# Reading an Interface Residue by Residue: A Nanobody Against an HNH Domain-Containing Protein

The target is an HNH domain-containing protein from a Bacteroidota bacterium, possibly one domain of a longer protein. The binder is a nanobody of 120 residues. Both are numbered sequentially along the chains shown, so the nanobody's numbers do not follow an antibody scheme.

Target sequence: MKENDFLCPQCRGQLKPNNKIIFSVKTKDGSVGLMLLSPHLGEYSVVKHKSFKLIDGEHLEVYCPICHENLGDQHEHKDLAKVLMINGEDKEYEIVFSLIVGQKCTYKVLGEDVEPFGEDADEYFNFWGEAPAY

Starting nanobody: QVQLQESGGGLVQPGGSLRLSCAASGSLSRSYLMGWYRQTPGNQRELVATISSGGTINYADSLKGRFTISRENAENTVYLQMNSLKPEDTAIYYCKYRTFSRYEPPIEYWGQGTQVTVSS

A model of the two together, with the target as the first chain:
């Protein structure tokens, strides 16, 4: 069984060397650091340097560490970010996750199918927020 | 439309076990979450456990290890196995069904609730 790969949506750079997903992160007060996250959807452990402090409830800015693209959704859901995941059968999913420290929700999206993960998965209406305004 | 039928509640001694069930019928969505919430008087409903249409399971952190959620795929029935019950687990337990859709608003359905009482 091959493990999942995680890619930046912009540059398609591999975000998961050695079994952790790596992001560049900026906090509200302007502190910057790296966060290493579990590649297993629904697990919310964080590895970071002890001097880099995260405050529960804070909205983070999360960037690709390769191309520096802001991974947050600036148009529809300011509290969500997106990366790509390729599973062991080469299917490509969108992985949508929360930018709010402590919020445990993740959504695996393929076409119209949405698979929610995490105890806070009820937080988002349509995982894209309110019903589309069309 | 979805209908939920709950069963399995009741009175049990501390350390005992109960198994709750929730059968969903009607037109189920391709993407959904089913699960259990509980409520004590004067408090908001709190998450106990959920299972998605894709089989992904989540538990409230405080309840891990004692409660197990499962689903019978062919019958769209979700079970909550509650072991090592404590008086603090006394509550009304509600089954919840919630849809997830890329373009449609979520629809939520709640069961009537089933009382679980753990006497000290």
């Amino acid at each position: 069984m091959k493990e999942n790969d995680f890619l930046c949506p912009q540059c398609r750079g591999q975000l998961k060397p050695n079994n952790k997903i790596i992001f560049s992160v900026k906090t509200k007060d302007g502190s910057v650091g790296l966060m290493l996250l579990s590649p297993h959807l629904g697990e919310y452990s964080v590895v970071k340097h002890k001097s880099f402090k995260l405050i529960d409830g804070e909205h983070l800015e999360v960037y690709c560490p390769i191309c520096h693209e802001n991974l947050g959704d600036q148009h529809e859901h300011k509290d969500l970010a997106k990366v790509l995941m390729i599973n062991g059968e080469d299917k490509e999913y969108e992985i949508v996750f929360s930018l709010i420290v402590g919020q445990k929700c993740t959504y695996k999206v393929l076409g119209e199918d949405v698979e929610p993960f995490g105890e806070d998965a009820d937080e988002y209406f349509n995982f894209w927020g309110e019903a589309p305004a069309y | 439309q979805v209908q939920l039928q709950e069963s399995g509640g009741g009175l049990v001694q501390p350390g005992g076990s109960l198994r709750l069930s929730c059968a969903a019928s009607g037109s189920l969505s391709r993407s959904y979450l089913m699960g259990w919430y509980r409520q004590t008087p004067g408090n908001q409903r709190e998450l106990v456990a959920t299972i998605s249409s894709g089989g992904t399971i989540n538990y409230a952190d405080s309840l891990k290890g004692r409660f197990t959620i499962s689903r019978e795929n062919a019958e769209n029935t979700v079970y909550l196995q509650m072991n090592s019950l404590k008086p603090e687990d006394t509550a009304i337990y509600y089954c919840k069904y919630r849809t997830f859709s890329r373009y449609e608003p979520p629809i939520e359905y709640w069961g009537q609730g089933t009382q679980v009482t753990v006497s000290s």

Everything below was computed, the structures as well as the changes in binding; none of it was measured.

In its modelled pose, the starting nanobody covered a target surface that mixed acidic residues (E94, D113, E115, E119, D122) with hydrophobic ones (V109, V114, P116, F117, F125, W128). From CDR1, R30 formed a salt bridge with D113, while L33 packed on P116. From CDR2, S52 and T56 hydrogen-bonded to E115, and N58 reached the backbone of G118. CDR3 supplied the rest: K96 paired with D122, R98 bonded to the backbone of Y124, F100 sat among Y107, V114 and P116, R102 paired with E94, and P106 lay against F125. This design was the first baseline. Each mutant was compared with the baseline of its moment and replaced it only if it was predicted to bind better.

## 1. P106→A

This change near the end of CDR3 was predicted to strengthen binding, and the mutant became the new baseline. P106 had packed on the target's F125. A106 kept that packing and added a hydrogen bond between its own backbone and that of F125. A likely reason is that proline's backbone nitrogen carries no hydrogen, which limits its hydrogen bonding, whereas alanine's does.

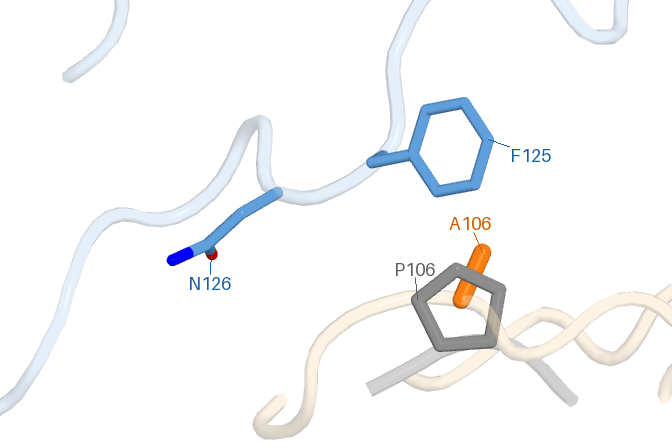
Close-up of P106→A beside the target's F125 and N126, with the old side chain gray, the new one orange and the target's residues blue. Each close-up shows one of several predicted models, with close polar atoms joined by dashes; the text counts only contacts that most of the models share.

## 2. R98→Y

Replacing this CDR3 arginine with tyrosine was predicted to weaken binding greatly, so the baseline stayed as it was. The R98 side chain had hydrogen-bonded to the backbone of D122 and Y124 while packing on D122 and F125. Y98 kept the packing but lost both hydrogen bonds. The result suggests that contact area alone could not replace arginine's polar reach here.

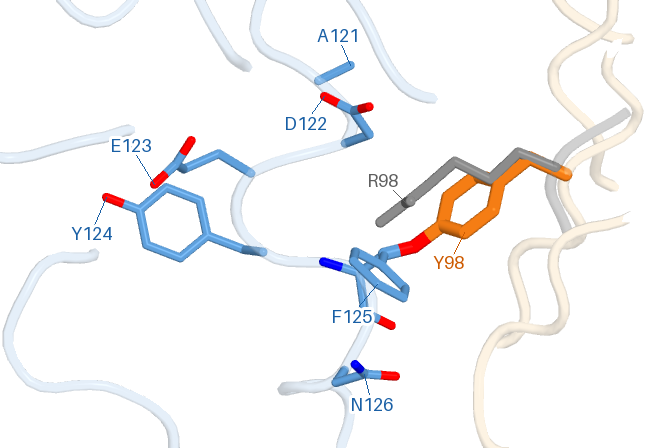
Close-up of R98→Y with the target's D122, Y124 and F125 among the residues drawn.

## 3. R30→K

In CDR1, exchanging one basic residue for another was predicted to weaken binding, and R30 was retained. Its salt bridge with D113 disappeared, leaving K30 with only a marginal contact there. Hydrogen bonds from S52 and G54 to E115 were lost as well. Since both side chains are positively charged, the difference probably lay in their size and shape rather than their charge.

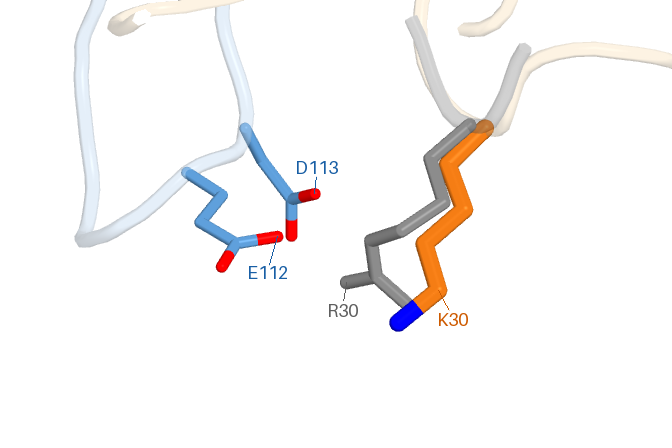
Close-up of R30→K facing the target's E112 and D113.

## 4. R102→Y

This change in the middle of CDR3 was predicted to boost binding, and Y102 was carried forward. R102 had formed a salt bridge with E94, bonded to the backbone of G111, and packed on V109 and W128. Y102 gave up the salt bridge but packed on V109, E112, V114 and F127, and its backbone hydrogen-bonded with that of E112. An aromatic ring probably suited this largely hydrophobic pocket better than a charged chain did.

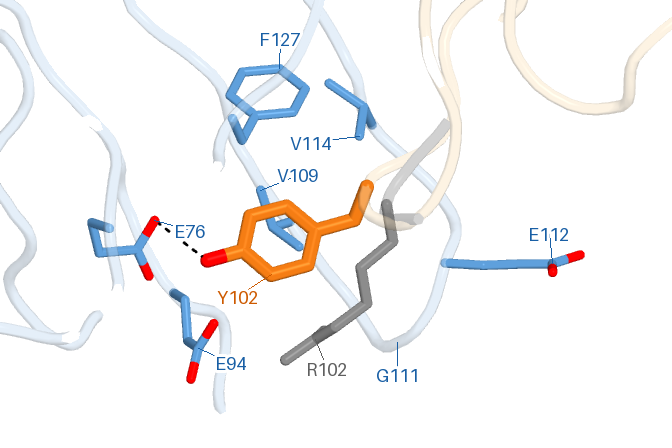
Close-up of R102→Y among the target's E94, V109, E112, V114 and F127.

## 5. N58→Y with S101→N

These two changes, one in CDR2 and one in CDR3, were together predicted to strengthen binding, and both entered the baseline. N58 had packed on E119; Y58 still did, and also hydrogen-bonded to it. At position 101, the slight contacts with E112, V114 and F127 looked the same before and after. The visible gain was therefore at position 58, but because the changes were made together, the credit cannot be divided between them.

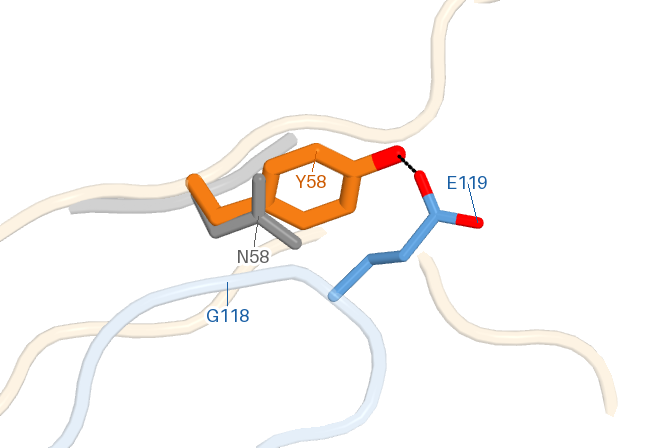
Close-up of N58→Y near the target's G118 and E119.

## 6. R98→V

A second change at position 98 was predicted to diminish binding by a wide margin, and the arginine stayed. V98 packed on F125 but made neither of R98's hydrogen bonds to the backbone of D122 and Y124. Valine's side chain cannot hydrogen-bond, which probably explains much of the loss. Tyrosine at this position had lost the same two bonds.

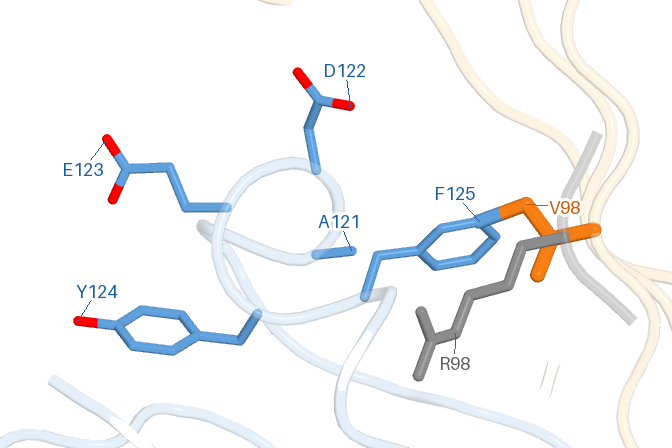
Close-up of R98→V with the target's D122, Y124 and F125 among the residues drawn.

## 7. Y102→H with P105→E

This pair of CDR3 changes was predicted to weaken binding greatly, and neither was kept. In the baseline, Y102 hydrogen-bonded to H75, packed on V109, E112, V114 and F127, and shared a backbone hydrogen bond with E112. P105 packed on W128 and P132. For the double mutant, the model could not place the nanobody reliably, so its new contacts cannot be read. Nor can the loss be assigned to either change from this mutant alone.

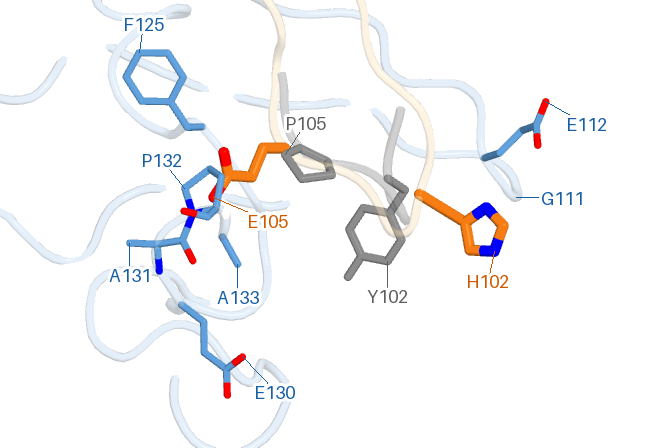
Close-up of Y102→H and P105→E, the mutant laid onto the earlier design's pose, with the target's E112, F125 and P132 among the residues drawn.

## 8. K96→H

At the start of CDR3, replacing lysine with histidine was predicted to diminish binding severely, and K96 remained. K96 had formed a salt bridge with D122, while H96 held no lasting contact with the target. Histidine is shorter than lysine and mostly uncharged near neutral pH, so it was probably a poor partner for this acid.

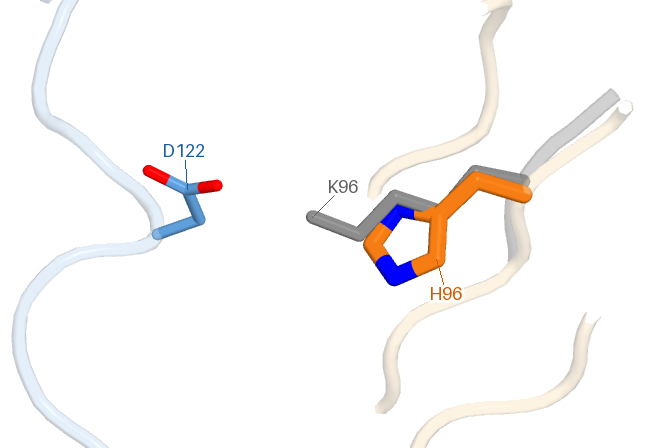
Close-up of K96→H near the target's D122.

## 9. N101→T

This CDR3 change was predicted to weaken binding greatly, and the baseline kept N101. Both N101 and T101 made the same slight contacts with E112, V114 and F127. Nothing in those contacts accounts for so large a loss, and the cause remains open.

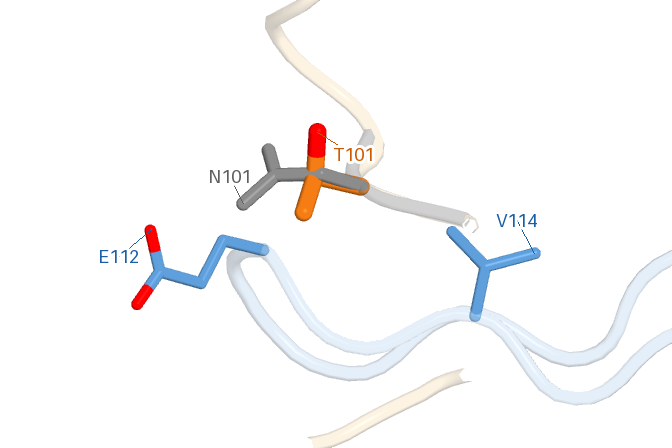
Close-up of N101→T near the target's E112 and V114.

## 10. A106→P

Restoring the original proline was predicted to weaken binding, and A106 was kept. P106 still packed on F125 but lost the backbone hydrogen bond with it. This was the reverse of the first mutant, now in a changed background, and the same inference about proline's backbone fits both.

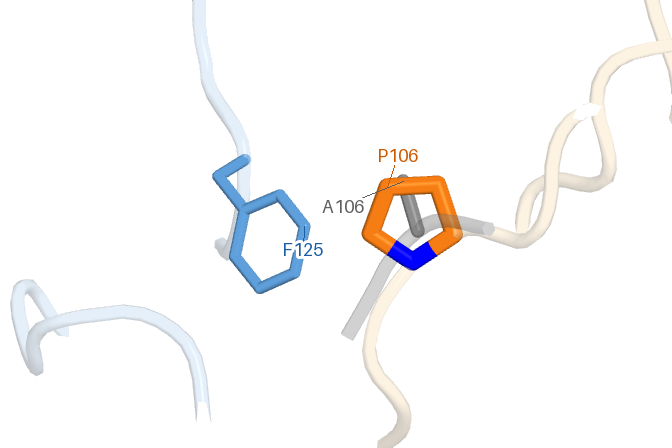
Close-up of A106→P beside the target's F125.

## 11. L33→D

Placing an acid in CDR1 at position 33 was predicted to diminish binding drastically, so the leucine stayed. L33 had packed on P116; D33 made no steady contact with the target. The salt bridge between K96 and D122 was lost too. A negative charge probably fits badly beside a surface that already carries E119 and D122.

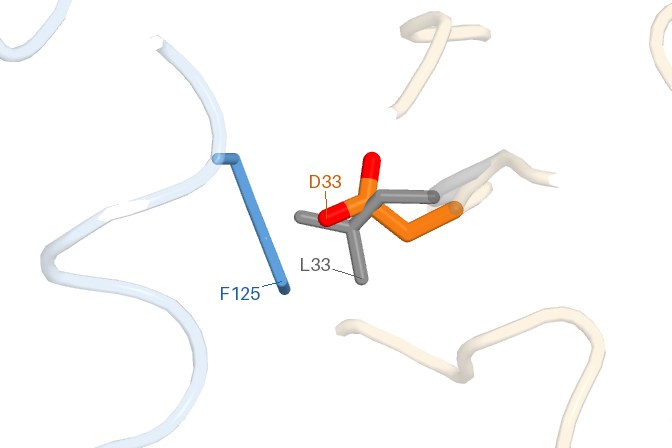
Close-up of L33→D, the old binder laid onto the new pose, with the target's F125 drawn.

## 12. F100→I

This CDR3 change was predicted to weaken binding greatly, and the phenylalanine was retained. F100 had packed on Y107, V114 and P116. With I100, the model gave no pose that could be trusted. Both residues are hydrophobic, so the loss probably reflects phenylalanine's larger, flat aromatic ring.

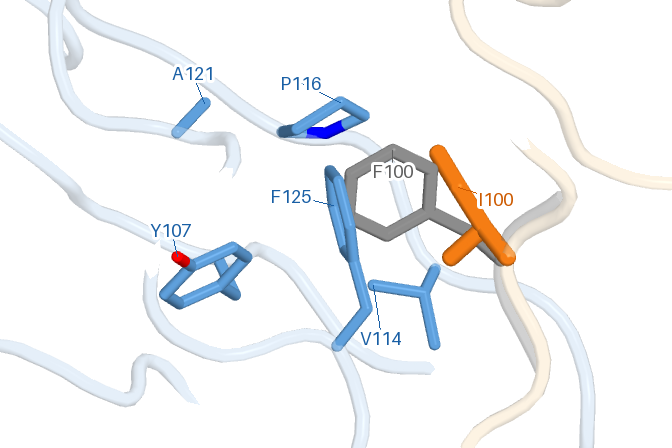
Close-up of F100→I among the target's Y107, V114, P116, A121 and F125.

## 13. E104→K

Reversing the charge at this CDR3 position was predicted to leave binding about the same, and the baseline was unchanged. Both E104 and K104 only grazed the target's F125 and W128. A side chain with so little contact probably has little influence, whatever its charge.

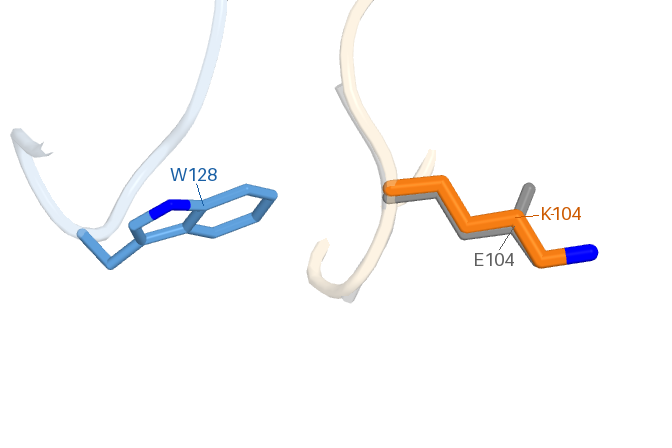
Close-up of E104→K near the target's W128.

## 14. E104→V

Removing the charge altogether was also predicted to make almost no difference, and E104 stayed. V104 had the same marginal contacts with F125 and W128. Acidic, basic and hydrophobic side chains thus performed alike here, in keeping with a position at the margin of the interface.

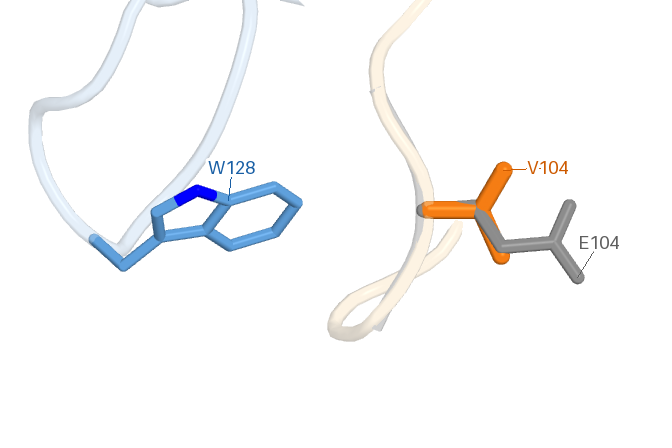
Close-up of E104→V near the target's W128.

## 15. Y103→T

This CDR3 change was predicted to have little effect on binding, and Y103 was kept. Y103 had packed on E112, whereas T103 hydrogen-bonded to it. F100 and Y102 also gained packing, on A121 and V96 respectively. The loss of tyrosine's bulk may have been offset by these new contacts.

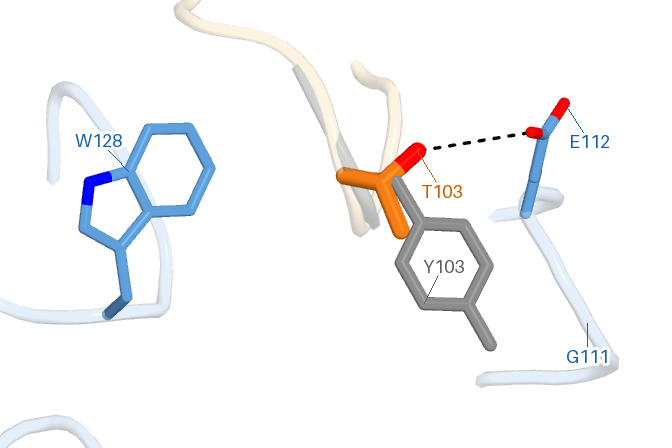
Close-up of Y103→T near the target's G111, E112 and W128.

## 16. Y102→V

With position 102 now changed on its own, the mutant was predicted to bind far more weakly, and the tyrosine stayed. V102 packed only on E112. Gone were the hydrogen bond to H75, the packing on V109, V114 and F127, and the backbone hydrogen bond with E112. Valine is hydrophobic but small and without a polar group, so it probably could not do both of tyrosine's jobs.

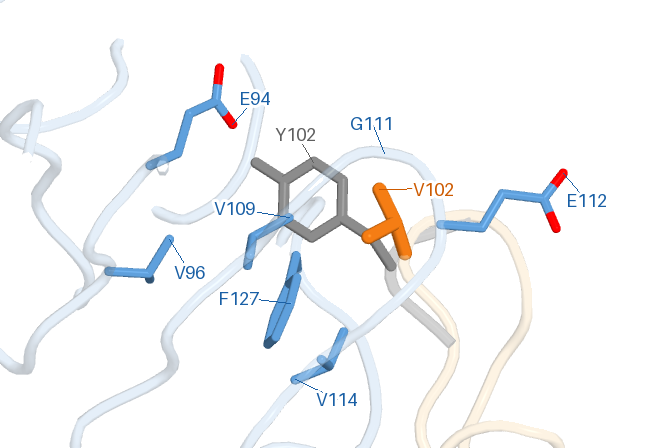
Close-up of Y102→V among the target's V109, E112, V114 and F127.

## 17. L33→R

This CDR1 change was predicted to boost binding, and R33 joined the baseline. L33 had only packed on P116. R33 kept that packing, hydrogen-bonded to the backbone of G118 and formed a salt bridge with D122. R98 also gained a salt bridge with D122, and F100 packed on A121. A positive charge probably suited this acidic neighborhood, just as the negative charge of D33 had not.

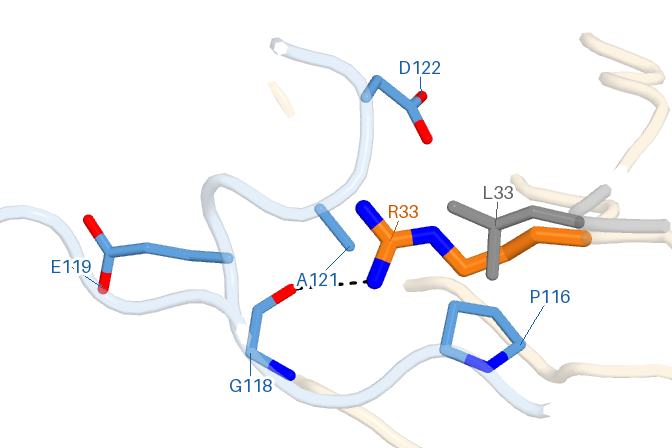
Close-up of L33→R near the target's P116, G118, E119 and D122.

## 18. Y102→E

Glutamate at position 102 was predicted to weaken binding greatly, and Y102 remained. The tyrosine's contacts with H75, V109, E112, V114 and F127 had no readable replacement, because the model gave no dependable pose. An acid was probably unwelcome in a pocket lined with hydrophobic residues and close to E112.

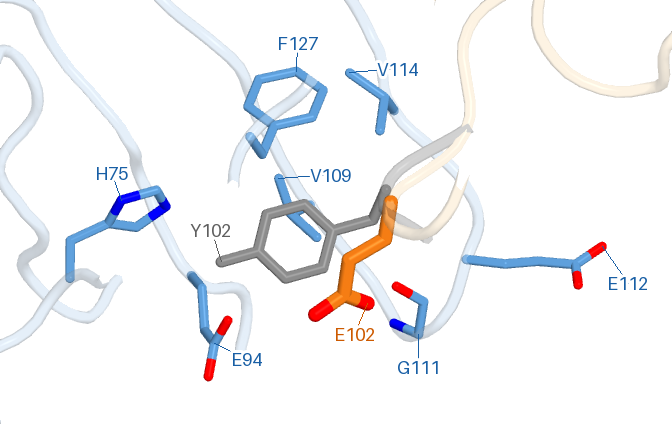
Close-up of Y102→E, the mutant laid onto the earlier design's pose, with the target's H75, V109, E112, V114 and F127 among the residues drawn.

## The final design

The best design was the mutant from L33→R, which carried five changes from the start: L33→R, N58→Y, S101→N, R102→Y and P106→A. It was predicted to bind far better than the starting nanobody, and its modelled interface was confident.

Final nanobody: QVQLQESGGGLVQPGGSLRLSCAASGSLSRSYRMGWYRQTPGNQRELVATISSGGTIYYADSLKGRFTISRENAENTVYLQMNSLKPEDTAIYYCKYRTFNYYEPAIEYWGQGTQVTVSS

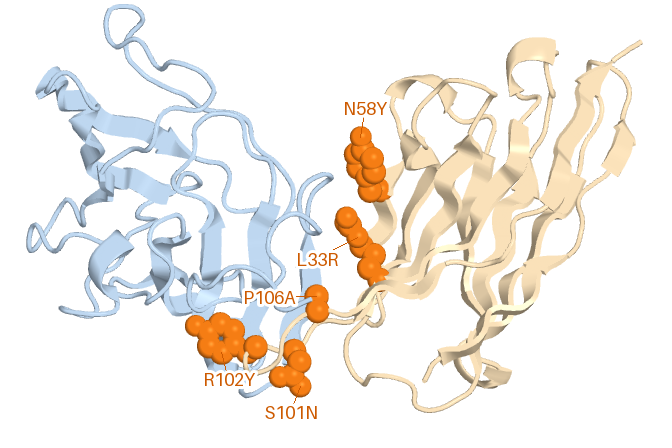
The whole final complex, with the target pale blue, the binder pale orange and the side chains that differ from the start shown as orange spheres.

## What this target wants from a binder

The predictions favor basic side chains opposite the target's acids. Arginine was preferred to lysine at position 30, facing D113, and lysine to histidine at 96, facing D122. At 98, arginine outperformed both tyrosine and valine, apparently through its hydrogen bonds to the target's backbone. At 33, arginine was favored over leucine, and leucine over aspartate.

The hydrophobic part of the surface called for aromatic rings. Phenylalanine was favored over isoleucine at 100, among Y107, V114 and P116. Tyrosine was favored at 102, where it combined broad packing with a hydrogen bond to H75. Arginine, valine and glutamate were all predicted to be worse there; histidine was tried only alongside P105→E, so its own effect is unknown.

At 106, alanine was preferred to proline in two backgrounds, each time with an added backbone hydrogen bond to F125. Tyrosine at 58 looks promising beside E119, but it arrived together with N101, so its share of the gain is uncertain. Asparagine at 101 was strongly favored over threonine for reasons the contacts do not show, and its advantage over the original serine was never isolated.

Positions 103 and 104 tolerated the changes tried, which makes them reasonable places to adjust other properties. What the predictions advise against is an acid at 33 or 102, the loss of the basic residues at 30, 96 or 98, and a smaller aliphatic side chain in place of the aromatic ones at 100 and 102.